Client: The target is the IPT/TIG domain-containing protein from Nocardia: MESAGPQSESGHLPVQRKNLHRTRRHRPTITSISPTSGPTTGGNSVTISGAGFTGPLTVRFGSTATTFTIDSATQITAVAPGGSGAMQVTVTGSGGTSNGLTYTYV

My starting nanobody, numbered sequentially along the chain, is: QVQLQESGGGLVQAGGSLRLSCAASGSGLNLDARGWYRQAPGKQRELVAVIFGKYIHYADSVKGRFTISRDNAKNTVYLQMDSLRPEDTAVYYCNAQDLSRPAYPYWGQGTQVTVSS

The predicted pose of the binder on its target:
């Protein structure tokens, strides 16, 4: 696990913050996905662009978690699972779940 | 804490077959997704095959020639590679991933497959 050094702590901040080692956990954000649609059988790659793709993550199309690679802190390549209709793609990390972007099964 | 070890690579003539194995070891194994990726020199790593839940997917370039399977009792996934072609030459990496919670994918160190014409 190259360059993915562990981060931070939780807890309370001091008045001047000079000895606070806590970092806020930041939820990931996604800014685009490509493609935005694909077969109901799934299996194609979907590139997810955004920010905060650090640490342990989950990627979901709707409620279905799928396998993925972390290409960088700003890019994930996921395998679209099988499905139907329009589904929100989200990325979940320690700071919570990202905004969603729509992926449409055709 | 999870370690993946590939085996079964080697040199084979075009039209031949190889079977790759990927054994997982370690504690607390919850490896919902298992897969194979490959990387040829000068190319990006690409998905070859993946199995997770009820889904099995193959890259178009290997459909009909490669078969992924798993033996949960042995924590091992296999890639049967038939009708091998020179363009299948690459380092093959297995991976595994816990899909039930935020997690890093686990990767093996890779095994070389070389297909000569």
């Amino acid at each position: 696990m190259e360059s993915a050094g562990p981060q931070s702590e939780s807890g309370h901040l001091p008045v001047q913050r000079k000895n606070l080692h806590r970092t806020r956990r930041h939820r990931p954000t996604i800014t685009s996905i490509s493609p935005t649609s694909g077969p109901t059988t799934g299996g194609n790659s979907v590139t997810i662009s955004g920010a905060g793709f650090t640490g342990p993550l989950t990627v979901r199309f709707g409620s279905t978690a799928t396998t993925f690679t972390i290409d960088s802190a700003t890019q994930i390549t996921a395998v679209a699972p099988g499905g139907s209709g329009a589904m929100q793609v989200t990325v979940t990390g320690s700071g919570g779940t990202s905004n969603g972007l729509t992926y449409t099964y055709v | 804490q999870v370690q993946l070890q590939e085996s079964g690579g080697g040199l084979v003539q075009a039209g031949g077959s190889l079977r790759l194995s990927c054994a997982a070891s370690g504690s607390g194994l919850n490896l919902d997704a298992r897969g194979w990726y490959r990387q040829a020199p000068g190319k990006q790593r690409e998905l070859v095959a993946v199995i997770f839940g009820k889904y099995i997917h193959y890259a178009d370039s290997v459909k009909g020639r490669f078969t992924i399977s798993r033996d949960n009792a042995k924590n091992t996934v296999y890639l049967q590679m038939d009708s091998l072609r020179p363009e299948d030459t690459a380092v093959y990496y297995c991976n595994a991933q816990d899909l039930s919670r935020p997690a890093y994918p686990y990767w093996g160190q890779g095994t070389q497959v070389t297909v000569s014409s």

Consultant: The structures, and every verdict on whether binding rises, falls or holds, are computed rather than measured.

Client: I'm curious whether F52N+Q97Y leaves the target bound more firmly than the starting design, our first template.

Consultant: No, far less firmly, by prediction. In the template, CDR2's F52 rests against target T66, T67 and P81, while CDR3's Q97 hydrogen-bonds to target T67 and the backbone of F68. The variant has no reliable docking position, and the blame can't be divided between the swaps.

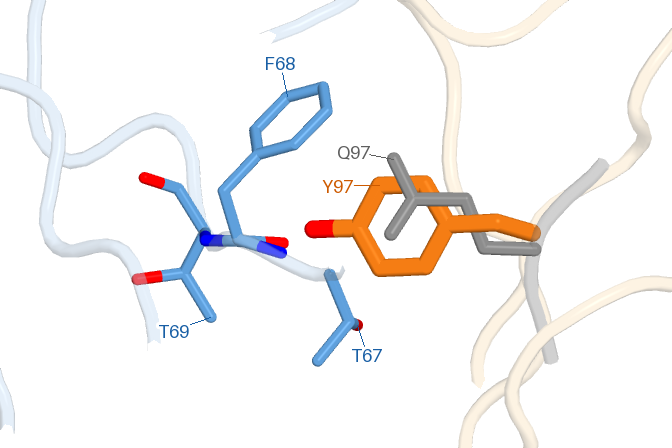
Q97Y, laid onto the earlier pose near target T67, F68 and T69, with the old side chain gray, the new one orange and target residues blue. Here and below, any dashes link polar atoms that lie close in one sampled model; the text counts only contacts that most of the models share.

Client: What is the expected affinity change for Y104S?

Consultant: A decrease. Y104, in CDR3, lies against target A4, G55, P56 and I70 and hydrogen-bonds to the G55 backbone. Serine keeps a bond to that backbone but gives up the packing, which suggests this patch needs covering by a larger side chain.

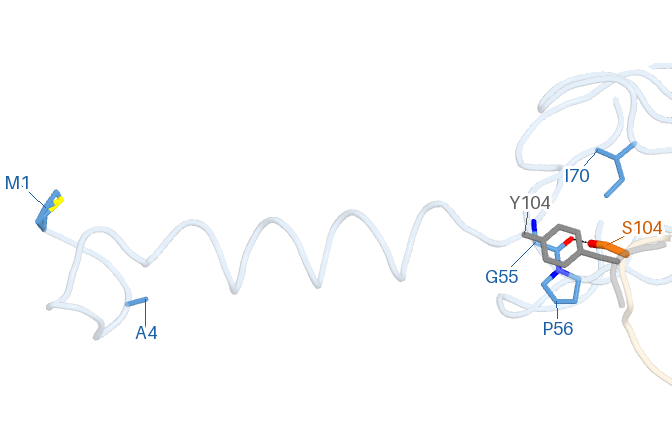
Y104S beside target A4, G55, P56 and I70.

Client: Suppose Y104L were introduced instead. What would happen to binding?

Consultant: Probably little change, the model says, so Y104 stays. Leucine loses the hydrogen bond but still covers target G55 and P56. Set beside serine, that implies nonpolar contact matters more here than the bond.

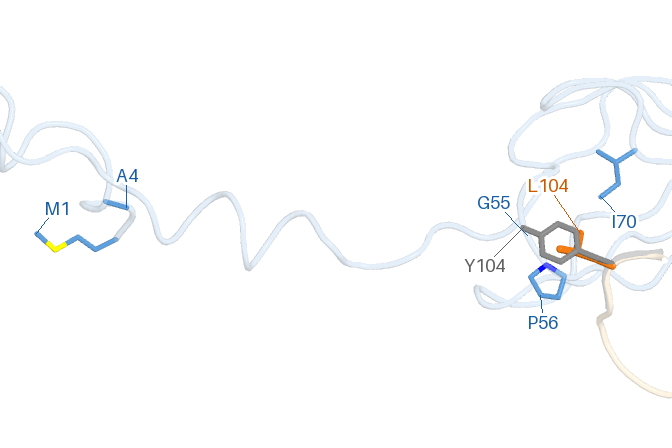
Y104L beside target A4, G55, P56 and I70.

Client: Does Q97E bind more tightly than the template?

Consultant: No, it is predicted to bind far less tightly, and no trustworthy pose emerges. Glutamate has glutamine's shape, but trades an amide that can donate hydrogen bonds for a negative group that only accepts them. That probably suits the site at target T67 and F68 poorly.

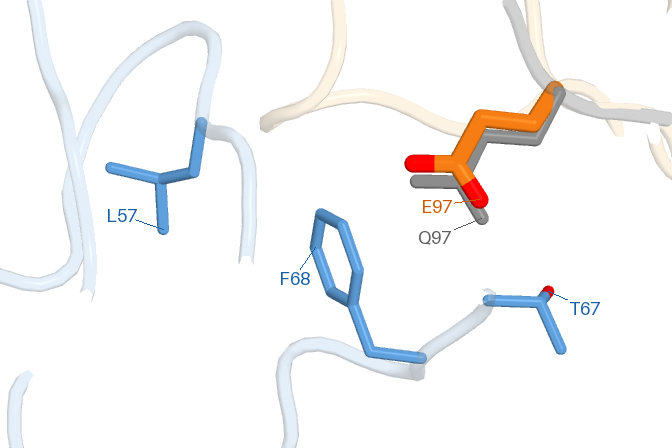
Q97E, laid onto the earlier pose near target L57, T67 and F68.

Client: Is N30S+A103S something I'd regret ordering, binding-wise?

Consultant: No, predicted binding improves, and this becomes the template. Binder position 30, in CDR1, has no lasting target contact either way, and 103, in CDR3, keeps its backbone-to-backbone hydrogen bond with target L57. Binder V50 and R101 actually lose contacts with target T67 and T58, respectively. The contacts don't explain the gain, and neither swap can claim it alone.

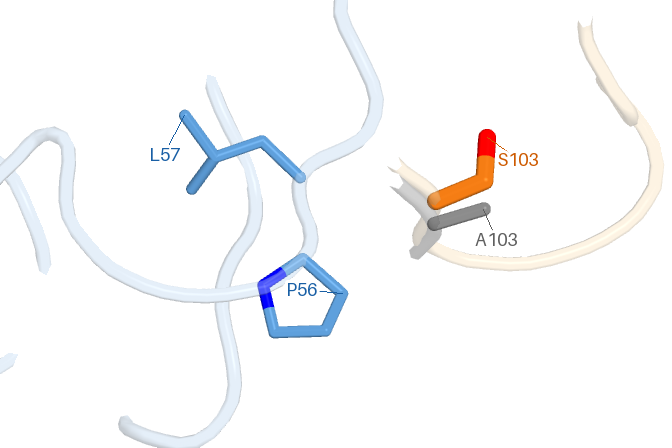
A103S beside target P56 and L57.

Client: I'd appreciate your insight on whether Q97S holds the target more firmly than this template.

Consultant: No, far less firmly in the model. Serine only grazes target T67, losing glutamine's hydrogen bonds and its contact with F68. With the glutamate result, this suggests the site needs both glutamine's reach and its neutral amide.

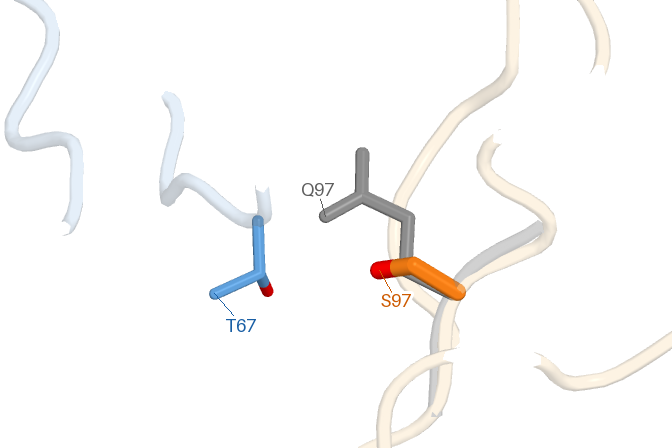
Q97S near target T67, with the old binder laid onto the new pose.

Client: What affinity change should I expect from H57Y?

Consultant: A predicted increase, so it joins the template. The binder's H57, in CDR2, touches target G42 and G43 and bonds to the G43 backbone. Tyrosine still touches both, adds V79 and P81, and bonds instead to the backbones of T41 and G82. Glycines leave the backbone exposed, which plausibly suits a longer ring with a hydroxyl at its tip.

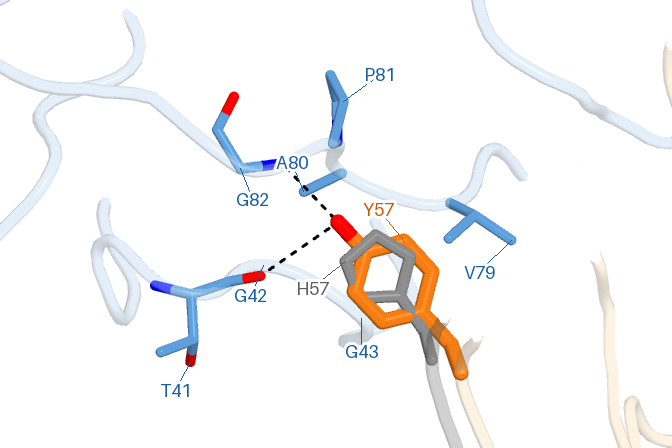
H57Y among target T41, G42, G43, V79, P81 and G82.

Client: Suppose we introduce R101K. What happens to binding?

Consultant: Likely very little in the predictions, and R101 stays. This CDR3 arginine only brushes target L57 and T58. Lysine keeps the positive charge and bonds to T58 through its own backbone, so neither side chain appears to contribute much directly.

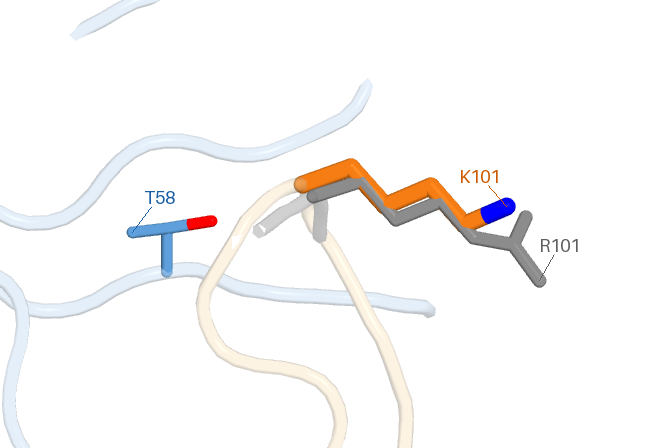
R101K beside target T58.

Client: Does F52S+S103N bind more tightly than the template?

Consultant: No, less tightly, as computed. Serine at binder 52 loses phenylalanine's contact with target T66 and T67. Asparagine at 103 keeps the backbone pairing with target L57, adds another bond there and touches F68. Elsewhere, binder Y55 leaves target P81 and binder Y57 loses its bond to T41. Lost CDR2 contact may outweigh the gains, though the swaps aren't separated.

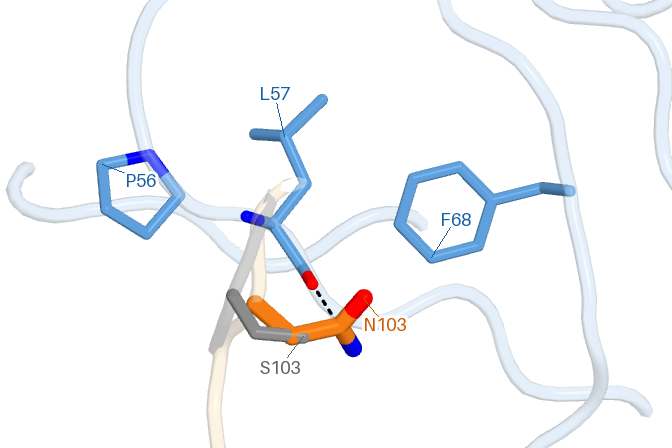
S103N beside target P56, L57 and F68.

Client: Would I regret ordering F52I?

Consultant: No, it improves predicted binding and enters the template. Isoleucine touches only target T67, where phenylalanine also reaches T66. Around it, binder A33 meets T67 and framework L47 meets target V79, while binder V50, Y55 and Y57 each lose a contact. Perhaps a compact nonpolar side chain lets the surfaces settle together better, but the contacts alone don't establish that.

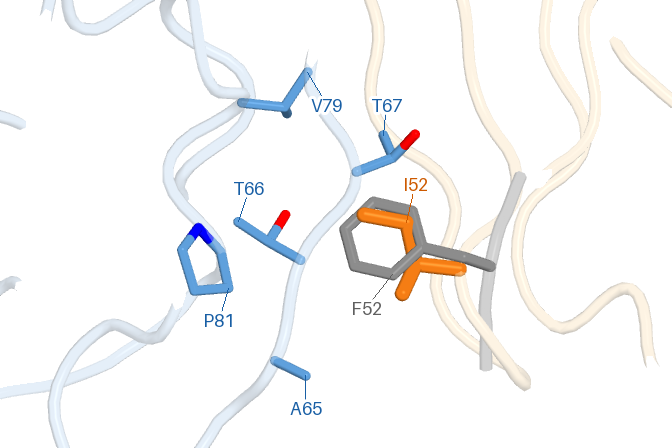
F52I near target T66, T67, V79 and P81.

Client: I'm curious whether L99E leaves the target more firmly bound.

Consultant: No, the prediction is far less firmly. L99, in CDR3, covers target A65, T66 and T67. Glutamate abandons all three, making only a bond from its backbone to target R60, and the binder's other contacts around T67 rearrange. This uncharged patch probably prefers leucine's hydrocarbon to a carboxylate that is costly to take out of water.

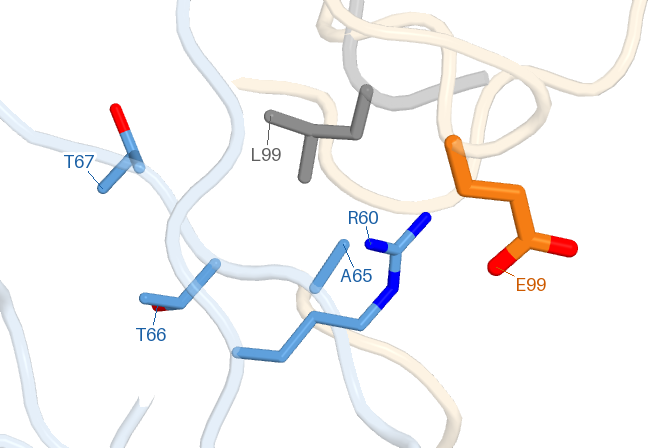
L99E near target R60, A65, T66 and T67.

Client: What is the expected affinity change for G53R+K54E?

Consultant: None to speak of, so the template stands. Neither CDR2 position makes lasting contact with the target before or after, so the new charges presumably stay in solvent.

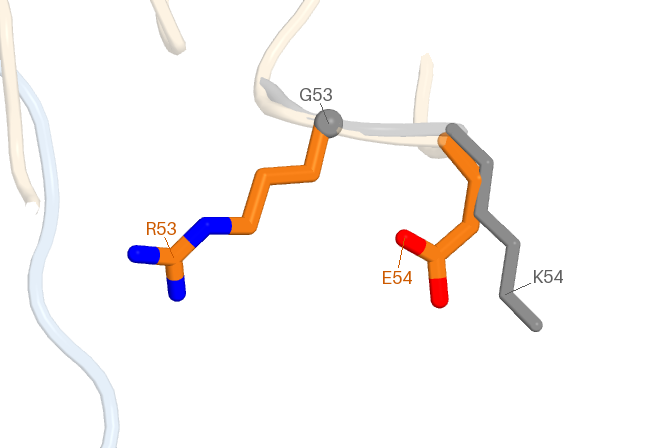
G53R+K54E, with no target residue close enough to draw.

Client: Suppose S103W+Y104D were introduced. How would binding respond?

Consultant: It would probably weaken greatly, going by the model. Tryptophan at binder 103 only skims target P56 and L57, and the backbone pairing is gone. Aspartate at 104 still touches target G55 and P56, but loses I70 and the hydrogen bond. Bulk at one position and charge at the other could each contribute.

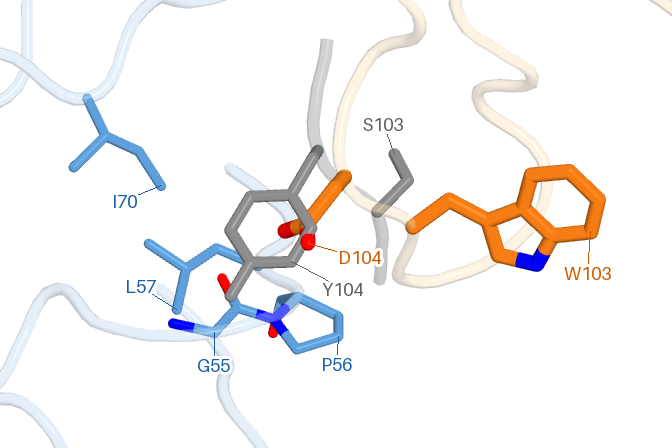
S103W+Y104D beside target G55, P56, L57 and I70.

Client: Does S103F bind more tightly than the template?

Consultant: No, less tightly, by prediction. The backbone bond to target L57 survives, but the ring adds no packing of its own. Neighboring binder Y104 loses its bond to target G55 and its contact with P56, although binder P105 gains F68. I infer that bulk here shifts the loop unfavorably.

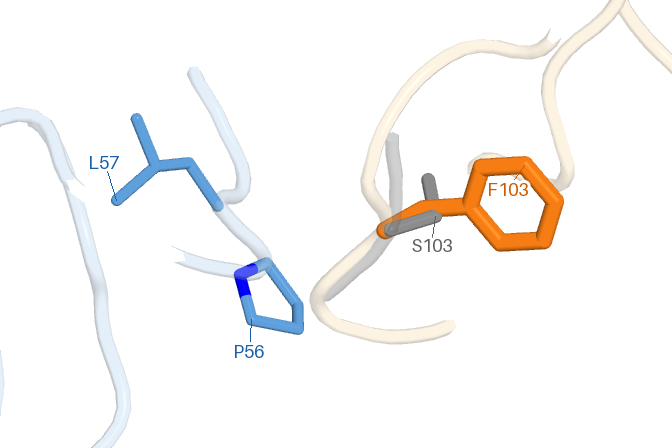
S103F beside target P56 and L57.

Client: Is G53R alone something I'd regret ordering?

Consultant: Not really; predicted binding is essentially unchanged, and G53 stays. Like glycine, arginine finds no stable partner on the target. That also suggests the earlier pairing with K54E wasn't hiding two opposing effects.

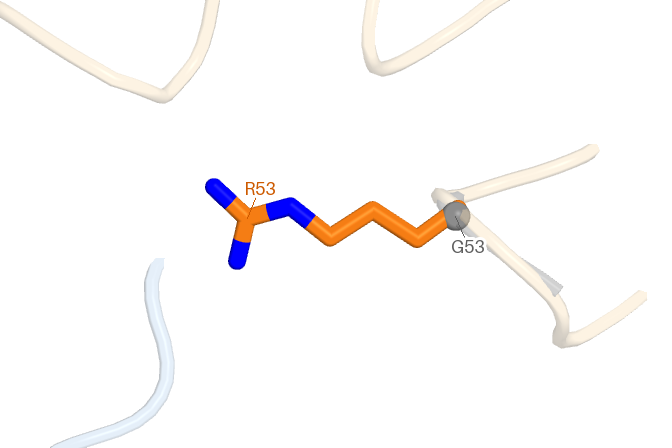
G53R, with no target residue close enough to draw.

Client: I'd like your view on whether L99F+S103D grips more firmly than the template.

Consultant: No, far less firmly, as modelled. Phenylalanine covers target A65, T66 and T67 as leucine does, and aspartate keeps the backbone bond to target L57. Binder Y104 loses its bond to target G55 and binder A33 leaves T67, but such shifts hardly explain so large a drop. The ring's fit, the new charge or both could be responsible.

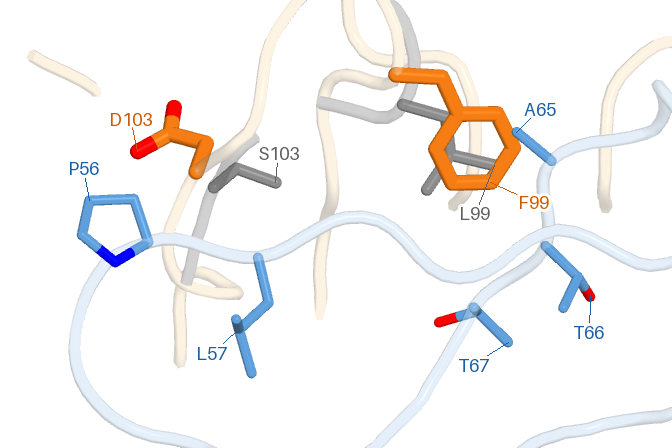
L99F+S103D near target P56, L57, A65, T66 and T67.

Client: What affinity change is expected for Y57L+R101I?

Consultant: A large decrease. In the template, binder Y57 lies against target G42, G43 and P81 and bonds to the G82 backbone; leucine retains only G43. Isoleucine at 101 is as marginal to target L57 and T58 as arginine is. The contacts point toward the lost tyrosine, though an effect of R101I on the loop can't be excluded.

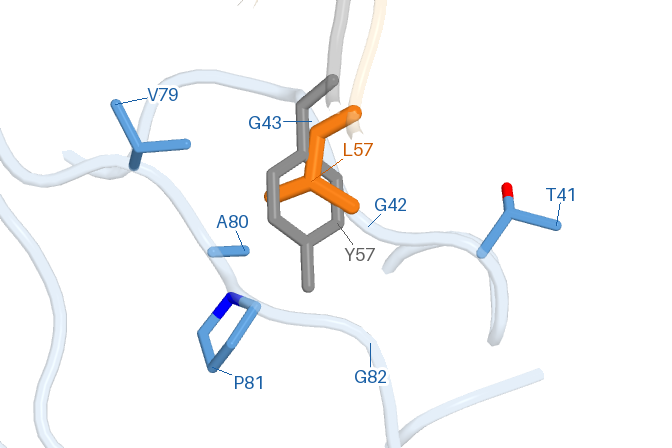
Y57L among target G42, G43, P81 and G82.

Client: Which design comes out best overall?

Consultant: The one carrying N30S+F52I+H57Y+A103S. It is predicted to bind far better than the start, with a confidently modelled interface. Its sequence is: QVQLQESGGGLVQAGGSLRLSCAASGSGLSLDARGWYRQAPGKQRELVAVIIGKYIYYADSVKGRFTISRDNAKNTVYLQMDSLRPEDTAVYYCNAQDLSRPSYPYWGQGTQVTVSS

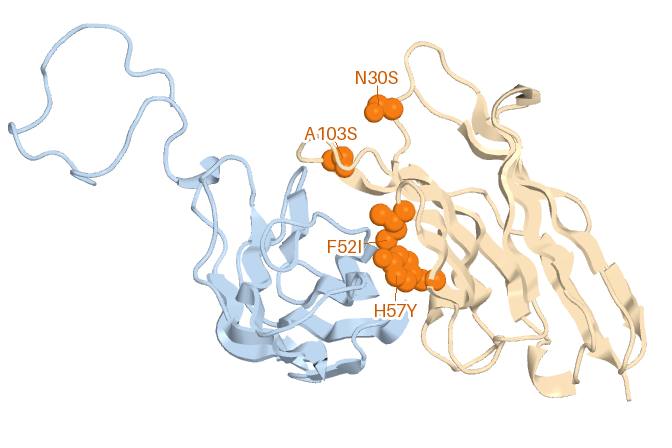
The whole final complex, with the target pale blue, the binder pale orange and the side chains that differ from the start as orange spheres.

Client: So what does this target want from a binder?

Consultant: The predictions favor glutamine at binder 97, bonding to target T67 and the F68 backbone, flanked by nonpolar side chains: leucine at 99 over target A65 to T67, and isoleucine at 52 against T67. They favor tyrosine at binder 57, spanning target G42, G43 and P81 and bonding to G82. At binder 103 they favor a small, neutral residue such as serine, its backbone paired with target L57, and at 104 a tyrosine or leucine covering target G55 and P56.

Binder P102 against target P56 and L57, and framework Y37 and W107 against T69, also contribute contacts, though their importance is untested. Binder 53 and 54 appear tolerant, and 101 accepts lysine. The predictions argue against replacing Q97, putting a negative charge at 99, placing a bulky ring at 103, or shrinking 104 to serine.